User: An arginine juts from a strand of the bleomycin resistance protein from Rhizobiaceae, at a site it shares with glutamates, prolines and leucines. How does this nanobody meet that surface?

Target: MNAQQPVAKTILNAVPILPSLNLSETRNFYVDTLGFEDVGFDGLDYLVVRRGGMELHFWLSDDPLQCQNSSVFFRAEAPTEIYRDFCDRGIEAIRPSDNSGECGGTVRFHIRDPHGNLLMFGGTVSATLAH

Starting nanobody: QWQLVESGGGLVQAGGSLRLSCTASGFTGTIYTMGWYRQTAGNEREWVALILSSGSTFYADSVKGRFTISRDNAKNTVYLQMNSLKPEDTAVYYCTAIARTPRGIVEEYWGQGTPVTVSS

Predicted starting complex, target first:
Amino acid sequence: MNAQQPVAKTILNAVPILPSLNLSETRNFYVDTLGFEDVGFDGLDYLVVRRGGMELHFWLSDDPLQCQNSSVFFRAEAPTEIYRDFCDRGIEAIRPSDNSGECGGTVRFHIRDPHGNLLMFGGTVSATLAH
Amino acid sequence: QWQLVESGGGLVQAGGSLRLSCTASGFTGTIYTMGWYRQTAGNEREWVALILSSGSTFYADSVKGRFTISRDNAKNTVYLQMNSLKPEDTAVYYCTAIARTPRGIVEEYWGQGTPVTVSS
Repeated sequence: MNAQQPVAKTILNAVPILPSLNLSETRNFYVDTLGFEDVGFDGLDYLVVRRGGMELHFWLSDDPLQCQNSSVFFRAEAPTEIYRDFCDRGIEAIRPSDNSGECGGTVRFHIRDPHGNLLMFGGTVSATLAH
Repeated sequence: QWQLVESGGGLVQAGGSLRLSCTASGFTGTIYTMGWYRQTAGNEREWVALILSSGSTFYADSVKGRFTISRDNAKNTVYLQMNSLKPEDTAVYYCTAIARTPRGIVEEYWGQGTPVTVSS
């Protein structure tokens, strides 16, 4: 077998870094409403939150358009389970294809945080690679 | 059903003042953030001002020093005091809110808009 692993396979994951207009408000939403954990950060004007496979960083911004134009897409094995968890916490997320009287039938949905960042959730890409 | 209802728009001469207000009528959920955008014909909506539930305020450069945003959380109302108005301030002004409805939906909501005309 084995050739040297390409350097790209040493990357573990990418972590979104999003703006916040007020870090205390952001912390309260993600920790108290969405069930993330504040994992601490040695520094000023920065917040790190984590829940399962989700990790987000926030920097203090003074420009609301940065929040309005920021998004992250989470791929999940079971996005319906995340949707149900949010519902259990009192958050009913918006599905892009969900209309009154129609079944969206999809595993995609989104929410906005208090400052306008868009969190999107969807299923994995089914891939039968290499063969 | 709830809605954002703007008022206070109209015709004013350059150098004059207007006060816009916007109320989340019939709303029983949580309002995180309220703000104002404006739009002239043929252009994209332009952000004007934003106020957080904490009272912190943010302004577009084009209106700093002339416009003041404030909110009354007890009335679910946001205000925009517009002073030293210029003809380029002529637009339809839209109220916005990021809010959590009683059903738990967290999204950005928009009013129908109130026209402001500043004559030279």

Reply: All structures and binding outcomes here come from computational prediction, not measurement. With each chain numbered sequentially, that arginine is target Arg112, which forms a salt bridge with Glu107 in the binder's CDR3 loop. CDR1 reaches target Phe29 and Pro114, while CDR2 covers target Leu21, Glu25 and Pro64.

User: What does F58N do in the first round?

Reply: Predicted affinity decreases. Binder Phe58, in CDR2, rests against target Leu21, Asp62 and Pro64, and the asparagine variant cannot be placed reliably. A small polar amide is probably a poor substitute for a ring on this largely nonpolar patch. The starting design remains the parent sequence, the best so far, on which each new mutation is made.

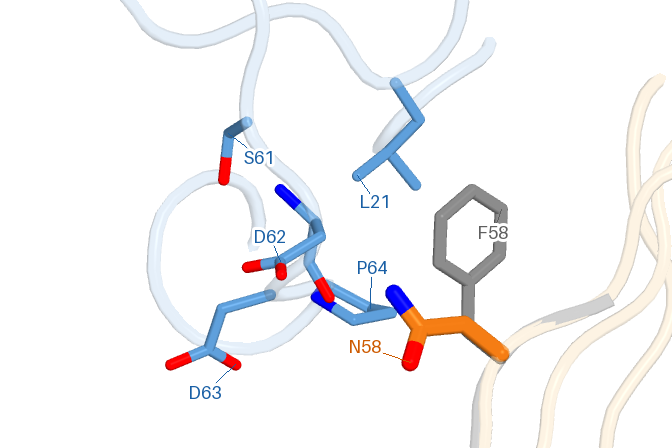
F58N is overlaid on the earlier pose near target Leu21, Asp62 and Pro64, with the old side chain gray, the new one orange and target residues blue. These views use one predicted model apiece and draw its polar contacts as dashes; the text follows the consensus of the predictions, so the two can differ.

User: What about L52Y, also in CDR2?

Reply: Predicted binding is sharply reduced. Binder Leu52 sits against target Leu21 and Glu25, whereas tyrosine yields no dependable pose. Its ring may be too large for the space, and leucine stays.

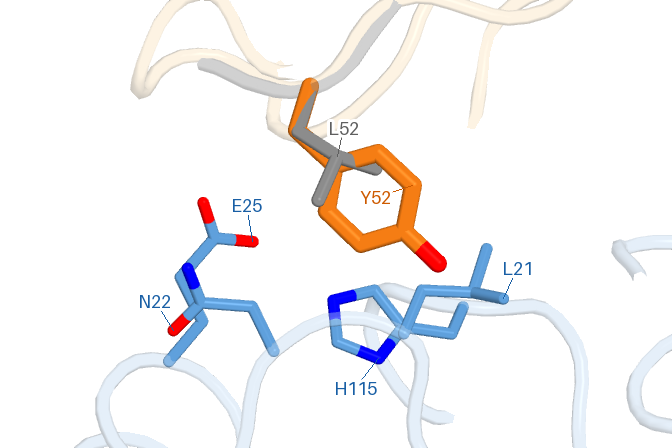
L52Y is overlaid on the earlier pose beside target Leu21, Glu25 and His115.

User: And S54G in the same loop?

Reply: The predicted effect is negative. Binder Ser54 hydrogen-bonds to target Glu25 through both backbone and side chain. With glycine the docking is uncertain, perhaps because the hydroxyl is gone and the loop is more flexible. Serine is kept.

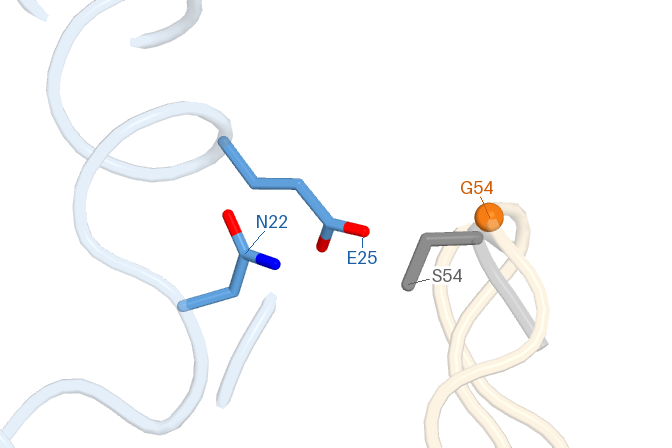
S54G is shown with target Asn22 and Glu25.

User: How does R100Q fare in CDR3?

Reply: Predicted affinity increases, and R100Q enters the parent sequence. Binder Arg100 hydrogen-bonds to the backbone of target Arg89 and Gly90 and touches Gly90 and Ile91. Glutamine keeps only the packing against Gly90, while binder Leu52 gains contact with target His115. A shorter, neutral side chain may let the nanobody settle more comfortably despite the lost bonds.

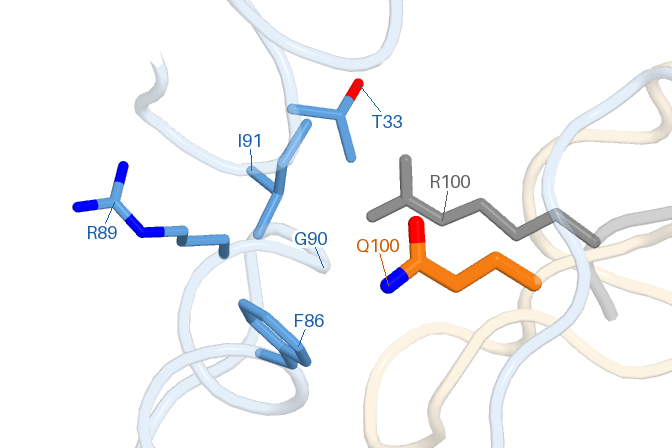
R100Q is shown with target Arg89, Gly90 and Ile91.

User: What if F58Y and E107S come together?

Reply: Predicted affinity decreases steeply, so neither is retained. In the parent sequence, binder Phe58 still covers its patch, while Glu107 now only grazes target His110 and Arg112. The double mutant has no trustworthy pose, and the cause could be the added ring hydroxyl, the lost charge or both.

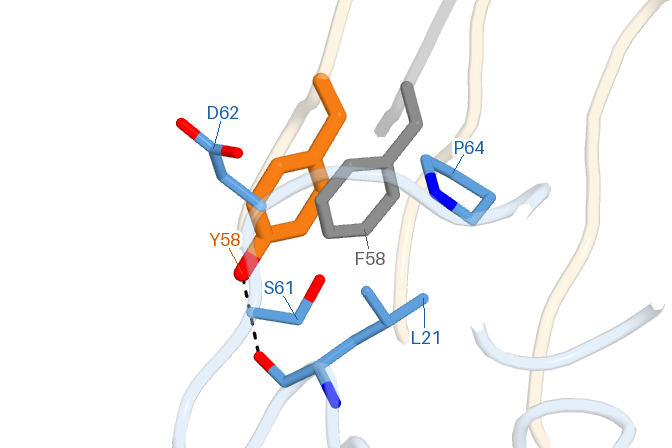
F58Y is shown with target Leu21, Asp62 and Pro64.

User: What happens with I105R in CDR3?

Reply: The predicted effect is strongly negative. Binder Ile105 lies against target Tyr83 and Ile111, and the arginine variant finds no clear placement. A charge plausibly suits those hydrophobic neighbours poorly. The parent sequence stands.

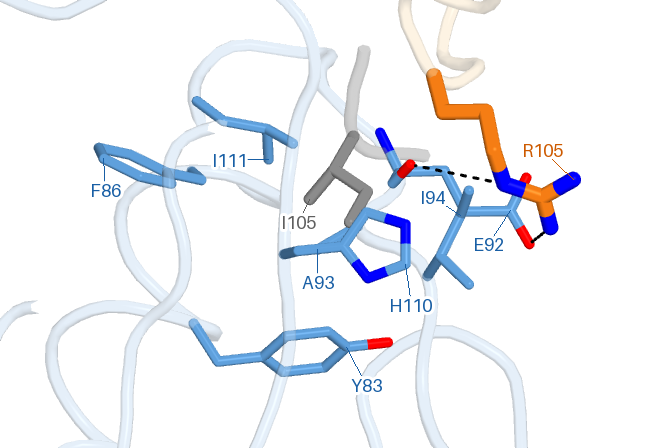
I105R is shown with target Tyr83, Glu92, Ile94 and Ile111.

User: And T33S in CDR1?

Reply: Predicted binding is greatly reduced, so threonine stays. Binder Thr33 hydrogen-bonds to the backbone of target Pro114. Serine also has a hydroxyl, yet its complex is uncertain, suggesting that threonine's methyl group helps orient the bond or support the loop.

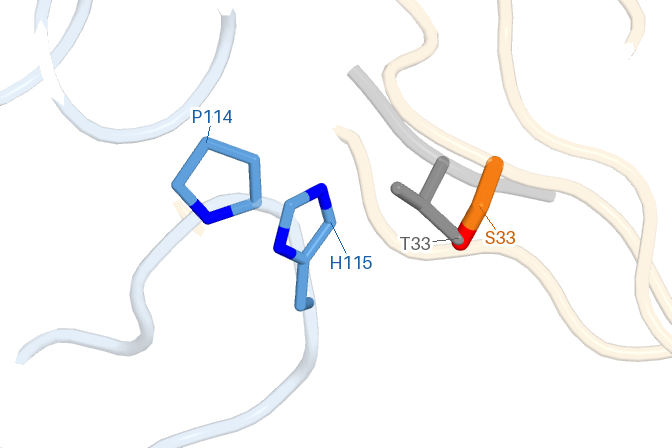
T33S is shown with target Pro114 and His115.

User: What comes of pairing S54R with R103G?

Reply: There is a large decrease in predicted affinity, and both are dropped. In the parent sequence, binder Ser54 bonds to target Glu25, and Arg103 in CDR3 lies near the like-charged target Arg95. Glycine could relieve that repulsion, while arginine could crowd the Glu25 contact. The variant gives no reliable structure, however, and the two effects cannot be separated.

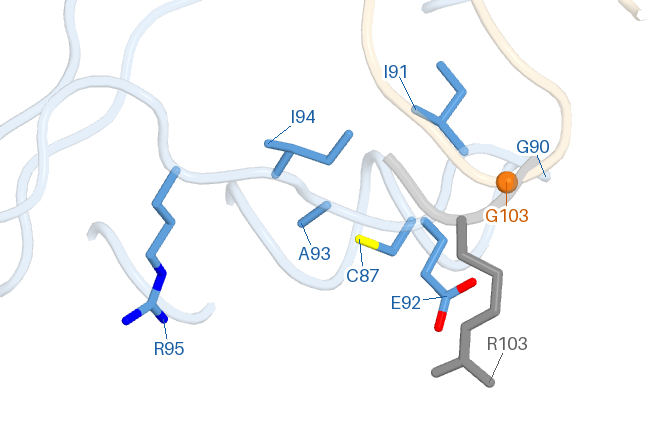
R103G is shown with target Glu92, Ile94 and Arg95.

User: How about S54T?

Reply: Predicted binding is reduced by a wide margin. Threonine could in principle reproduce serine's bonds to target Glu25, but no convincing pose emerges. Taken with the glycine result, this suggests that the position needs a hydroxyl without extra bulk. Binder Ser54 remains.

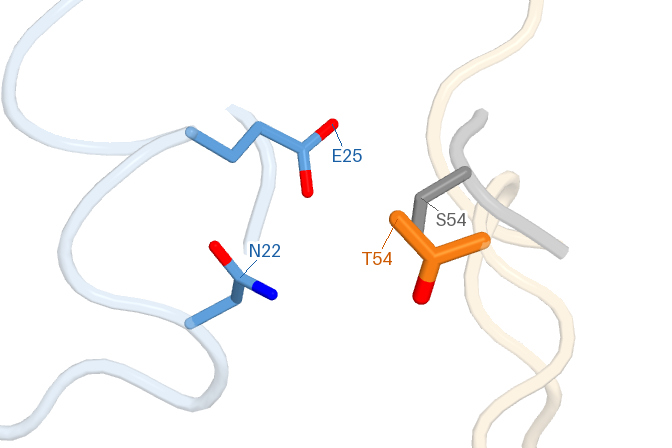
S54T is shown with target Asn22 and Glu25.

User: What does L52I do?

Reply: Predicted binding is improved, and L52I joins R100Q in the parent sequence. Isoleucine touches the same target residues as leucine, Leu21, Glu25 and His115, so the contacts do not explain the gain. Its different branching may simply fit better.

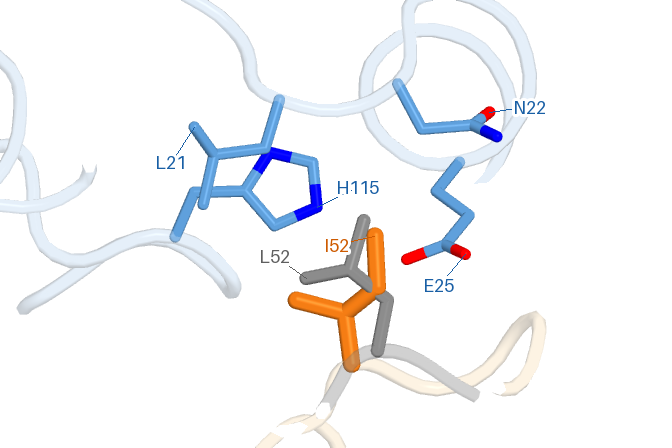
L52I is shown with target Leu21, Glu25 and His115.

User: What about a round combining I105R and E108F in CDR3?

Reply: The predicted effect is positive, and both are carried forward. The pose shifts. Binder Ile105 contacts target Tyr83, Phe86 and Ile111, whereas Arg105 lies along Glu92 and Ile94 and forms a salt bridge with Glu92. Binder Phe108 trades glutamate's hydrogen bond to target Gln68 for packing against Gln68 and Arg112.

Elsewhere, binder Tyr37 gains a hydrogen bond to Gln68, and target Glu92 gains a salt bridge with binder Arg103 and a backbone bond with Gly104. Binder Tyr32, Thr33 and Ile52 lose their respective contacts with target Phe29, Pro114 and Glu25. Since I105R alone sharply reduces predicted binding in an earlier parent sequence, its value seems to depend on context, possibly Phe108, Ile52 or both. Neither new mutation can take sole credit.

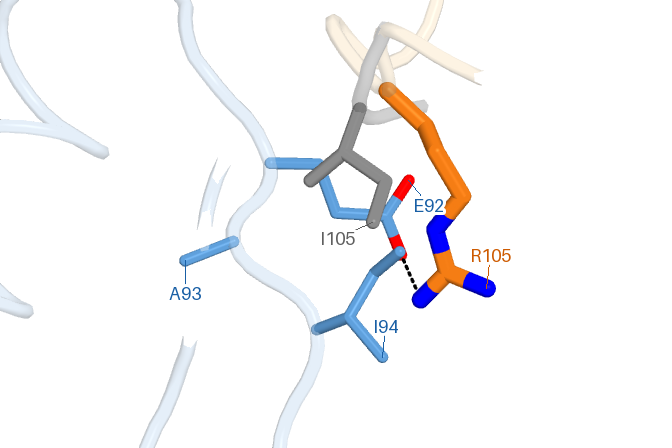
I105R is shown near target Glu92 and Ile94, with the old binder overlaid on the new pose.

User: How does Y32W fare in CDR1?

Reply: Predicted affinity decreases greatly, so tyrosine is retained. Binder Tyr32 touches target Pro114. Tryptophan also reaches Phe29 and Asp113, but binder Ile98 loses its own contact with Pro114. The larger ring may gain surface by displacing a useful neighbour.

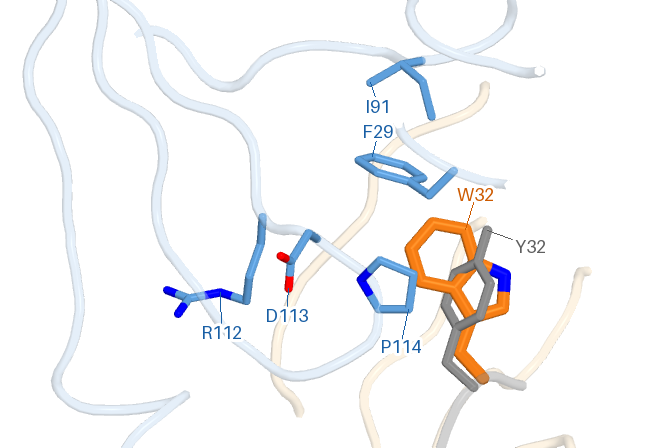
Y32W is shown with target Phe29, Asp113 and Pro114.

User: And I52P?

Reply: The predicted effect is heavily negative, and isoleucine stays. Both side chains contact target Leu21. The variant even adds hydrogen bonds from binder Thr33 to target Pro114 and from the Ser53 backbone to target Glu25, while binder Ser54 meets target Asn22. These contacts do not account for the loss, though proline might strain the CDR2 backbone.

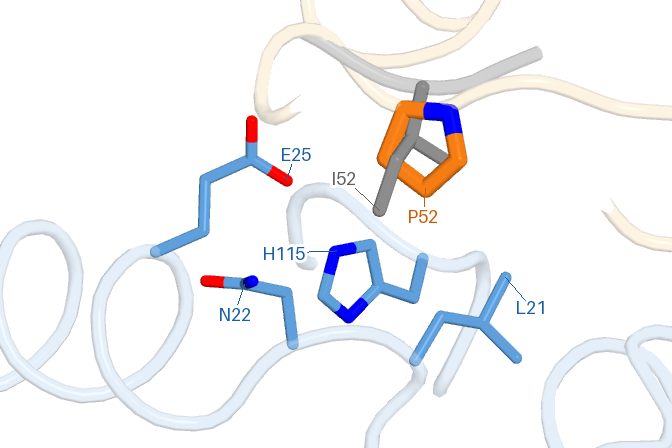
I52P is shown with target Leu21, Asn22 and Glu25.

User: What follows from E107D?

Reply: Predicted affinity increases, and the parent sequence takes on E107D. Either acid forms a salt bridge with target Arg112, so no new contact explains the difference. The shorter aspartate may hold that pairing with less loss of flexibility.

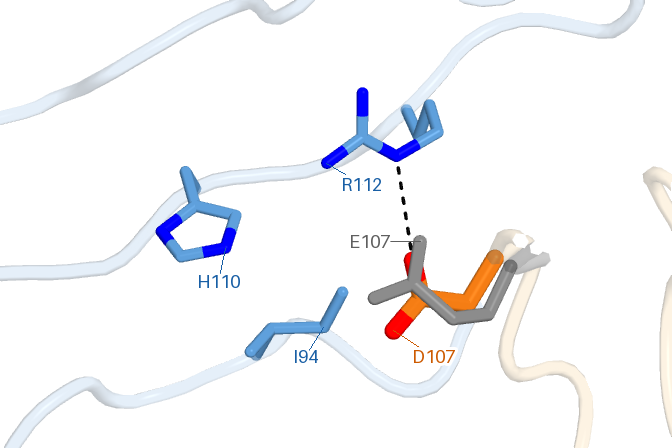
E107D is shown with target Ile94, His110 and Arg112.

User: What does G104R do in CDR3?

Reply: Predicted binding is much reduced, and glycine is kept. Binder Gly104 makes a backbone-to-backbone hydrogen bond with target Glu92, which arginine merely brushes. Binder Arg105 also loses its packing on Glu92, although Tyr32, Thr33 and Ile52 recover their earlier contacts with target Phe29, Pro114 and Glu25. Glycine probably permits a close approach that a long side chain prevents.

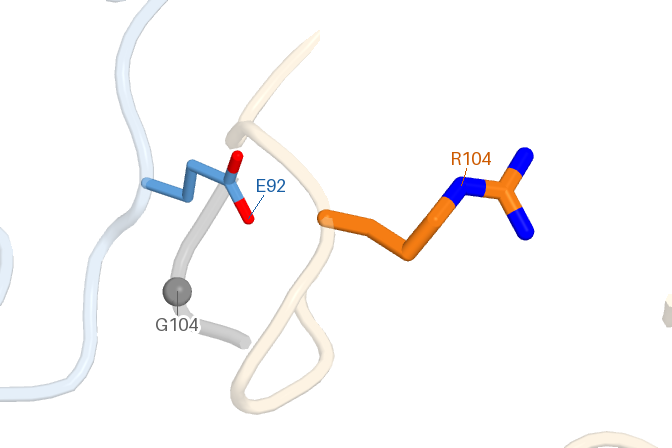
G104R is shown near target Glu92, with the old binder overlaid on the new pose.

User: Which design is best overall?

Reply: It carries L52I, R100Q, I105R, E107D and E108F. Its predicted binding is greatly improved over the start, and its interface is modelled with confidence.

Final nanobody: QWQLVESGGGLVQAGGSLRLSCTASGFTGTIYTMGWYRQTAGNEREWVALIISSGSTFYADSVKGRFTISRDNAKNTVYLQMNSLKPEDTAVYYCTAIAQTPRGRVDFYWGQGTPVTVSS

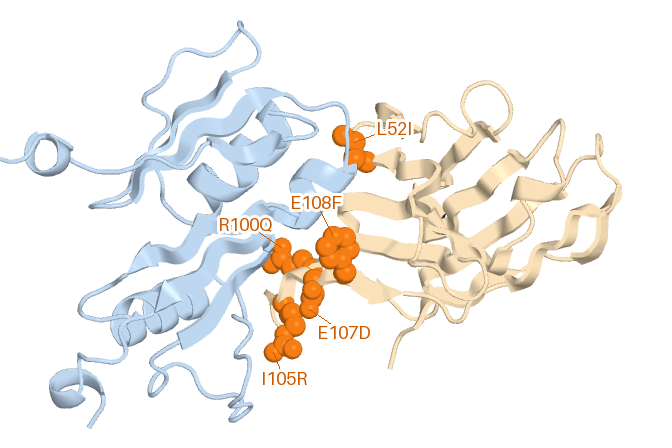
The final complex shows the target in pale blue and the binder in pale orange, with side chains that differ from the start as orange spheres.

User: What does this target want from a binder?

Reply: The predictions favor a CDR3 that complements the target's charges. Target Arg112 takes a short acid at binder position 107, flanked by Val106 and Phe108. Target Glu92 takes the backbone of binder Gly104 and a salt bridge from Arg105, an arginine supported only alongside Phe108 and Ile52. At binder position 100, neutral glutamine is preferred to arginine.

Around target Leu21 and Pro64, they favor nonpolar packing from binder Trp47, Leu50, Ile52 and Phe58, with small serines at 53 and 54 bonding to target Glu25. Binder Tyr32 and Ile98 cover target Pro114, and threonine is preferred to serine at 33. In the binder, the predictions argue against tryptophan at 32, tyrosine or proline at 52, glycine or threonine at 54, asparagine at 58 and arginine at 104.